Biochemist: What does the starting nanobody look like on its target, a Roadblock/LAMTOR2 domain-containing protein from Desulfuromonadales?

The target sequence: MSAAKRFAQRITQVNGVASFVLTRSDGLVVVHNLADPDDLATTVTLAGANALAIRKTIGFSQFKYLFLPHRHGEHLLIFSLDKYFLGVQVRDDCDSAALIEEISGYLQSLLSQGRPD

The starting nanobody: QVQLQESGGGTVQPGGSLKLSCSAAPERTFRIFLMGWFRQAPGQEREFVAGIISPEGYTYYADSVKGRFTISRDNAMNAVYLQMNSVKAEDTAVYYCAADHFVTSRDSAEGYDYWGQGTQVTVSS

The predicted pose of the binder on its target:
């Protein structure tokens, strides 16, 4: 099993994850569990890149995640992971705070190891 | 572990039709999102034939079979089918069912971690 698939397996084991996409910062889709990832991947890449540019411009630290709640459906979380962005669609019937903490902890562990290539 | 079982292989005349089936034993923890068919003729490399991505059933085909073959899936049974119409001598090969929990490369063998044993299709006049 490739490193990208091991990452995907760990993300989808988090309670509340409906689907995900992992992109490089240039928009290339690395791994996903969607029928058609292109619209979500574009949204995740653009939103993530803009958040990084805004924080850099105003002198703030790196963003950890963006949370985009949906009134009538799955919420969108966007995480920054080195040269990648992770987009996660989250069920609205789960504890989003616990999910964010679990995903953030996992991503931090990968950065401490010098991965996720 | 995903276990794949092919069926439906056999001999068919040129211009005829044949339907291949593949069933997967589902993982209770992870769904199978990507299923496909590959084929290998003697002396040739294994090549992509057709694939389908759940849950919407998005399908895609190798150029050599587009318009002649149709892939379909029964999500309730975790089964995939390959309807082969207007078959040609060039379609003679061992056909393999393949599957994956995630999508990385949908039309190359490296994108699929799980494989069936293969079923022989022979197009003979």
């Amino acid at each position: 099993m490739s490193a990208a698939k091991r990452f995907a397996q760990r993300i989808t084991q988090v309670n509340g994850v409906a689907s995900f996409v992992l992109t490089r910062s240039d928009g290339l889709v690395v791994v996903h569990n969607l029928a058609d990832p292109d619209d979500l991947a574009t949204t995740v890449t653009l939103a993530g890149a803009n958040a990084l540019a805004i924080r850099k411009t105003i002198g703030f630290s790196q963003f950890k995640y963006l949370f985009l709640p949906h009134r009538h459906g799955e919420h969108l979380l966007i995480f920054s992971l080195d040269k990648y962005f992770l987009g996660v669609q989250v069920r609205d019937d789960c504890d989003s705070a616990a999910l964010i903490e679990e995903i953030s902890g996992y991503l931090q562990s990968l950065l401490s190891q010098g991965r996720p290539d | 572990q995903v276990q794949l079982q092919e069926s439906g292989g056999g001999t068919v005349q040129p211009g005829g039709s044949l339907k291949l089936s593949c069933s997967a034993a589902p993982e209770r923890t992870f769904r199978i999102f990507l299923m496909g068919w590959f084929r290998q003729a003697p002396g040739q490399e294994r090549e992509f034939v057709a694939g389908i991505i759940s849950p919407e059933g998005y399908t895609y085909y190798a150029d050599s079979v587009k318009g002649r073959f149709t892939i379909s899936r029964d999500n309730a049974m975790n089964a995939v089918y390959l309807q082969m119409n207007s078959v040609k001598a060039e379609d003679t090969a061992v056909y393999y069912c393949a599957a994956d929990h995630f999508v990385t490369s949908r039309d190359s063998a490296e994108g699929y971690d799980y494989w069936g044993q293969g079923t022989q299709v022979t197009v003979s006049s």

Structural biologist: All structures and outcomes here are predictions from a model, untested at the bench. The binder leans mainly on CDR3. Its F102 nestles between target helix residues K5, A8 and Q9 and strand residues F20 and V31, while its V103 forms a backbone-to-backbone hydrogen bond with target H32. Binder D100 and D113 make salt bridges with target K5, which also hydrogen-bonds to the backbone of binder G111. CDR1 and CDR2 add flanking contacts.

Biochemist: What happens with F30L and E56G in the binder?

Structural biologist: The pair is predicted to be harmless but no real gain, so the start remains the running best. F30 lies against target Q9 and Q13, and E56 against target A35. Neither replacement keeps a stable contact, suggesting these interactions are dispensable.

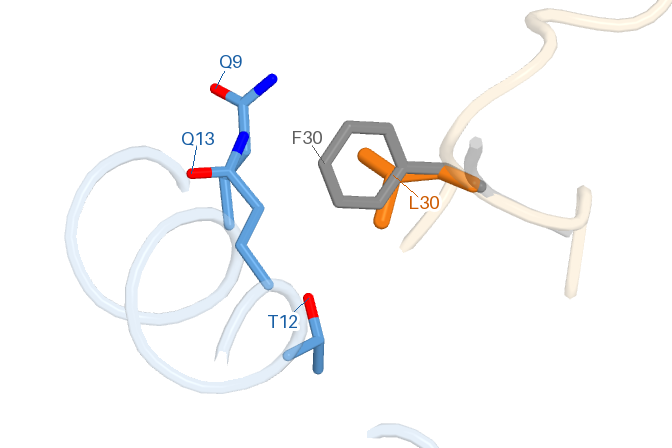
Binder F30L near target Q9, T12 and Q13, with the old side chain gray, the new one orange and target residues blue. Dashes in these pictures mark polar contacts in a single prediction; some don't hold up in repeat predictions, and the text doesn't count them.

Biochemist: And I53Y, Y58F, V103Q and D113Q?

Structural biologist: The modelled interface deteriorates sharply, leaving no reliable placement. Beforehand, I53 and, marginally, Y58 touch target A35, V103 pairs with target H32, and D113 bridges to target K5. Losing that charge may matter, but the mutations cannot be separated.

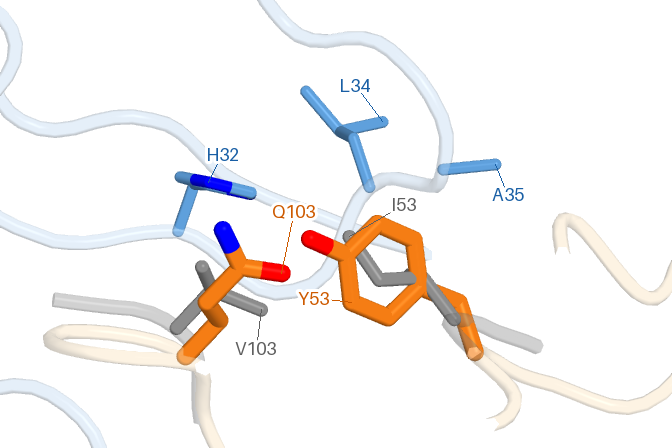
Binder V103Q and I53Y with target H32, L34 and A35.

Biochemist: How about F30H, F33T, E56Y and F102L?

Structural biologist: That design is far less likely to bind, by the model, and its position is uncertain. It gives up aromatic rings against target Q9 and Q13, against target N33, and between helix and strands. Leucine may underfill the F102 site, though that is only an inference.

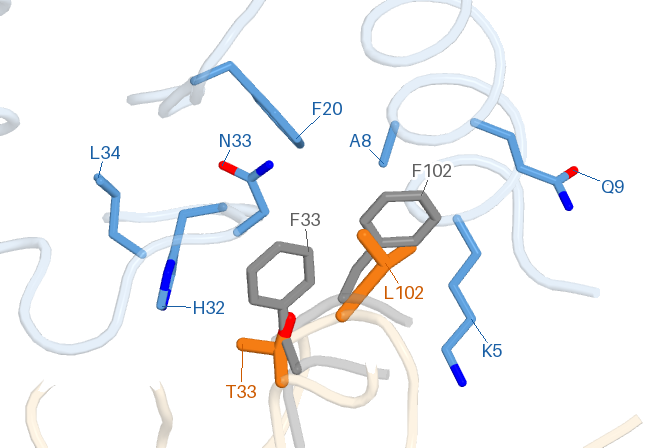
Binder F102L and F33T with target K5, A8, F20 and N33.

Biochemist: What does F33Y do alone?

Structural biologist: It is predicted to be tolerated, without displacing the running best. Either ring rests on target N33, so the added hydroxyl seems to contribute little.

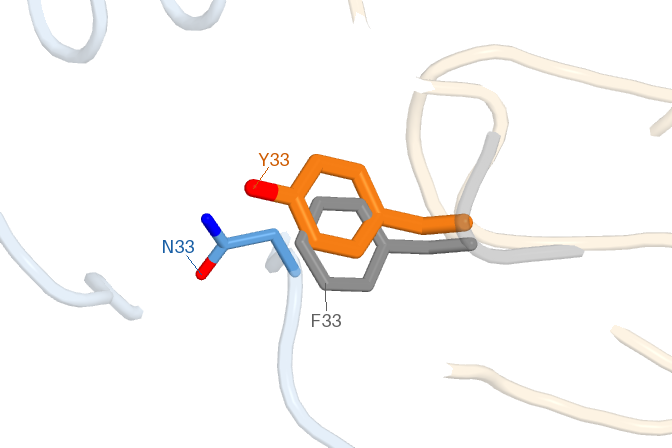
Binder F33Y beside target N33.

Biochemist: And F33M with V103Y?

Structural biologist: Together they are predicted to be very damaging. The original residues contact target N33 and H32, respectively, but the variant cannot be placed with confidence. A bulky tyrosine might disrupt the backbone pairing with H32, although methionine could share the blame.

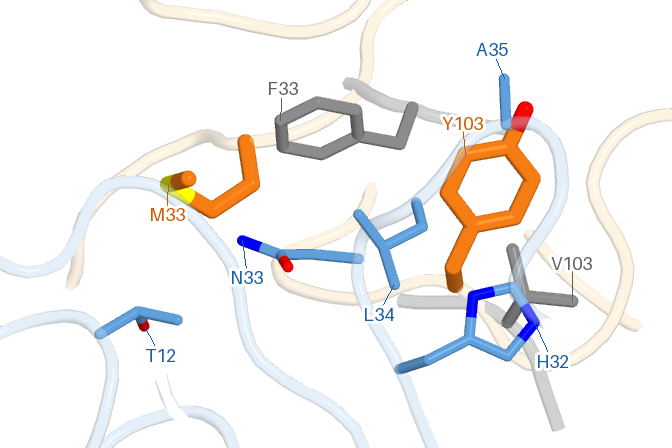
Binder V103Y and F33M with target H32, N33 and L34.

Biochemist: What comes of E56D, D100N, H101Y and F102G?

Structural biologist: This variant is predicted to bind far worse, and no dependable arrangement emerges. D100N removes a charge facing target K5, H101Y enlarges a residue grazing target N33, and F102G deletes the central ring. Glycine could also loosen the loop.

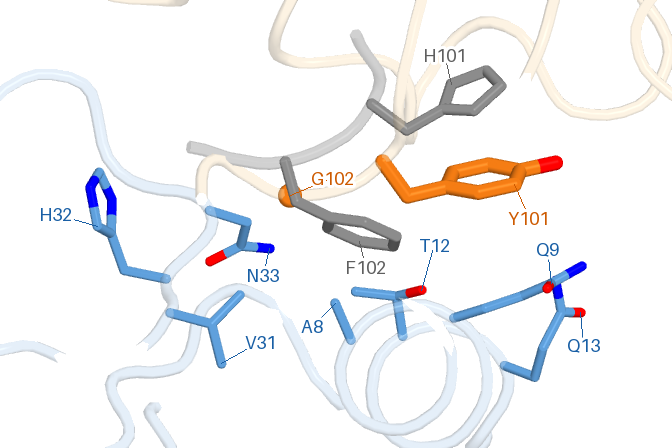
Binder F102G and H101Y with target A8, Q9, V31 and N33.

Biochemist: What about F30L with P55R?

Structural biologist: The modelled interface improves, and this becomes the running best. L30 keeps contact with target Q9 but loses Q13, while neither proline nor arginine at binder position 55 steadily touches the target. The contacts don't explain the gain. F30L brings no benefit alongside E56G, which points toward P55R without isolating it.

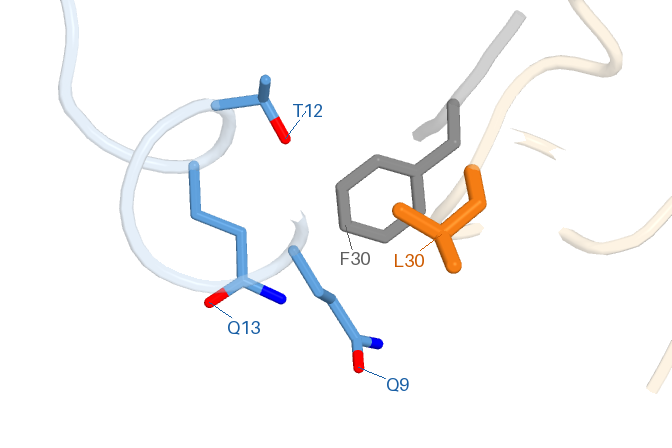
Binder F30L with target Q9, T12 and Q13.

Biochemist: On that background, what do R31P, F33S, E56G and V103I do?

Structural biologist: They are predicted to be helpful, and all four carry forward. I103 preserves the backbone bond and packing with target H32; like valine, it is beta-branched and suits an extended backbone. S33 only brushes target N33, where phenylalanine in the preceding design contacts N33 and L34. Binder positions 31 and 56 have no lasting contact before or after. Meanwhile, binder R55 settles against target L34 and A35. Perhaps the smaller serine makes room, or glycine lets CDR2 adjust, but the credit belongs to the set.

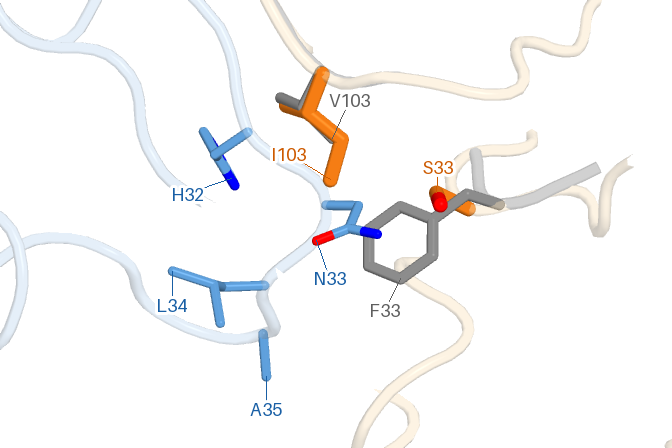
Binder V103I and F33S with target H32, N33, L34 and A35.

Biochemist: How do Y58L and F102G fare?

Structural biologist: They are predicted to be severely harmful, with no trustworthy binding geometry. Y58 only skims target A35, whereas F102 now touches target K5, A8, Q9, T12 and F20. Emptying that site is the likelier cause.

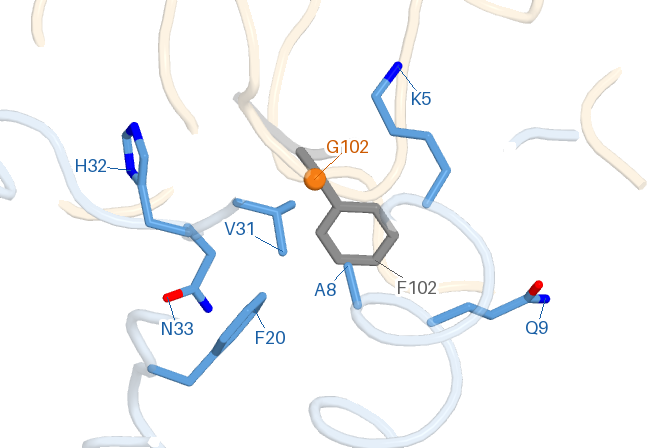
Binder F102G with target K5, A8, Q9 and F20.

Biochemist: And L30I, F102M, Y112L and D113S?

Structural biologist: By the model, binding becomes much less likely, and the new contacts cannot be read. L30 meets target Q9, and Y112 hardly reaches target K5. I suspect the other two more: methionine is hydrophobic but lacks a flat, rigid ring, and serine cannot replace the salt bridge to K5.

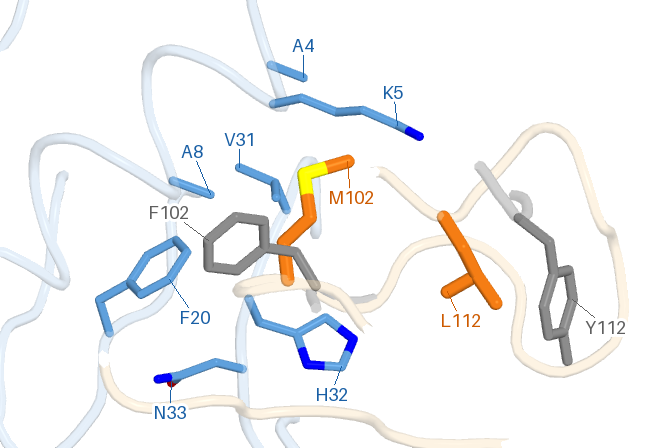
Binder F102M and Y112L with target K5, A8, F20 and V31.

Biochemist: What about S33D, R55T, F102Y and I103V?

Structural biologist: Predicted binding is far worse, with no settled orientation. In the running best, R55 hydrogen-bonds to the backbone of target A18 and N33, a reach threonine probably cannot match. Tyrosine also brings a hydroxyl to the largely nonpolar F102 site. Valine at 103 is less suspect, since earlier designs accommodate it.

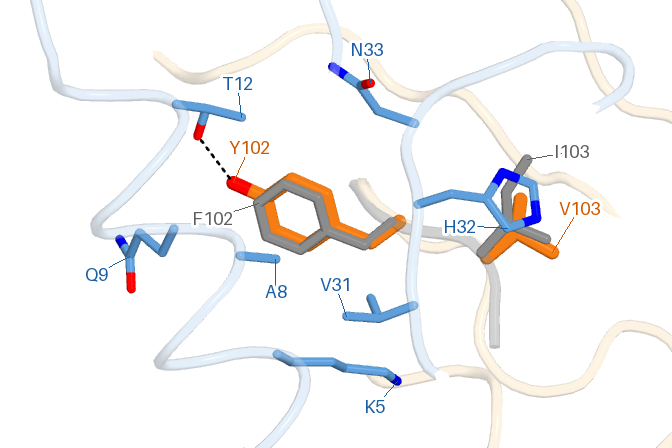
Binder F102Y and I103V with target K5, A8, V31 and H32.

Biochemist: And S33F, F102Y, I103L and Y112H?

Structural biologist: The modelled interface deteriorates badly, again without a credible placement. R55 is retained here, so suspicion of F102Y grows. Still, leucine loses beta-branching beside target H32, and the restored ring near target N33 might crowd binder R55.

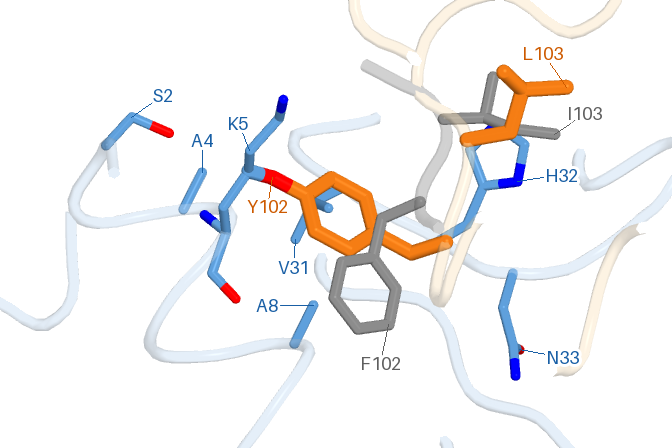
Binder F102Y and I103L with target K5, A8, V31 and H32.

Biochemist: What does D113E do by itself?

Structural biologist: It is predicted to be damaging and is not kept. Aspartate forms a salt bridge with target K5; glutamate instead lies against target M1 and hydrogen-bonds to its backbone. The charge is unchanged, so side-chain length appears to matter for engaging the lysine.

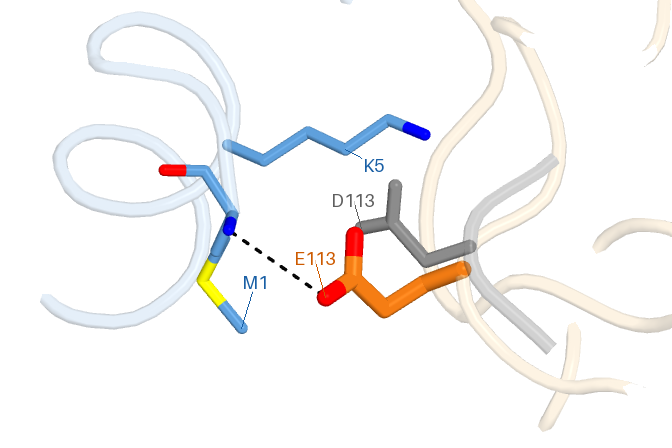
Binder D113E with target M1 and K5.

Biochemist: And Y58R by itself?

Structural biologist: This mutation is predicted to be advantageous and joins the running best. A glancing contact with target A35 gives way to a salt bridge with target D36. Arginine's length and positive charge plausibly suit that acidic loop residue.

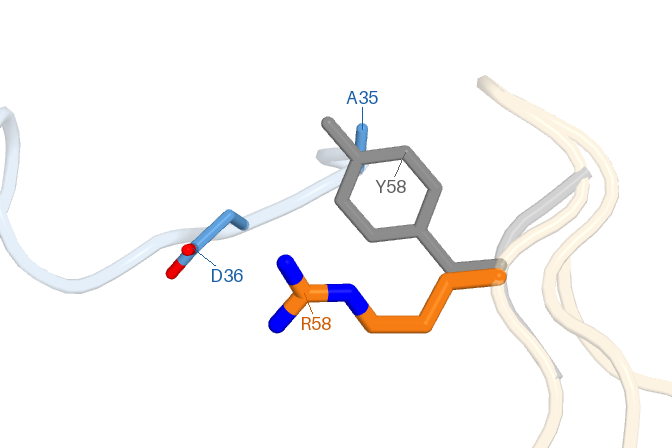
Binder Y58R with target A35 and D36.

Biochemist: What follows from R55L, I103L, T104I and D113Y?

Structural biologist: The model makes this design far less likely to bind and cannot position it reliably. Leucine cannot supply R55's side-chain hydrogen bonds to the target backbone, and tyrosine lacks D113's charge for target K5. Packing against target H32 and V31 may also suffer from the mutations at 103 and 104.

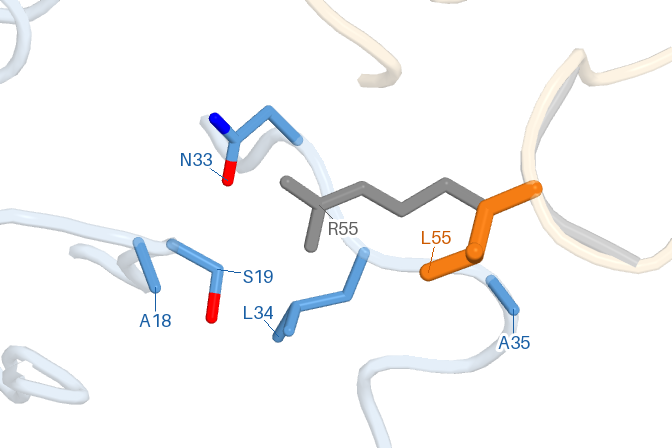
Binder R55L, overlaid on the earlier design's pose, with target A18, N33, L34 and A35.

Biochemist: How does the round with T29N go?

Structural biologist: Predicted binding is essentially unchanged, and the running best stands. Neither residue holds a contact with the target, which fits the lack of effect.

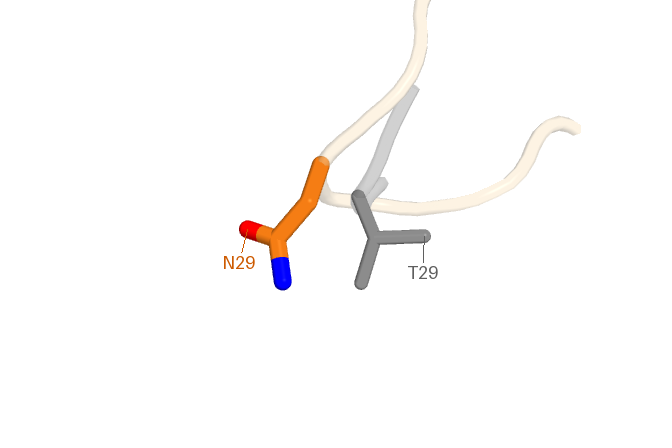
Binder T29N, with no target residue close enough to draw.

Biochemist: Which design is best overall?

Structural biologist: The one carrying F30L, R31P, F33S, P55R, E56G, Y58R and V103I. It is predicted to bind far better than the start, although confidence in its interface is moderate.

Its sequence: QVQLQESGGGTVQPGGSLKLSCSAAPERTLPISLMGWFRQAPGQEREFVAGIISRGGRTYYADSVKGRFTISRDNAMNAVYLQMNSVKAEDTAVYYCAADHFITSRDSAEGYDYWGQGTQVTVSS

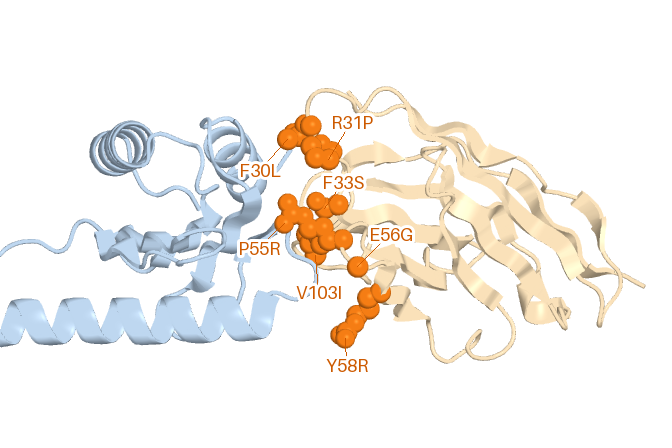
The whole final complex, with the target pale blue, the binder pale orange and side chains that differ from the start as orange spheres.

Biochemist: So what does this target want from a binder?

Structural biologist: In CDR3, the predictions favor phenylalanine at 102 between the target's helix and strands, valine or isoleucine at 103 pairing with target H32, and aspartates at 100 and 113 around target K5. In CDR2 they favor arginines, at 55 for the backbone of target A18 and N33, and at 58 for target D36. Binder positions 29, 30, 33 and 56 accept some variation.

They argue against lengthening D113, even with its charge intact. Replacing F102, neutralizing either aspartate, losing beta-branching at 103 or removing R55 also looks risky, though that evidence comes only from combined mutations.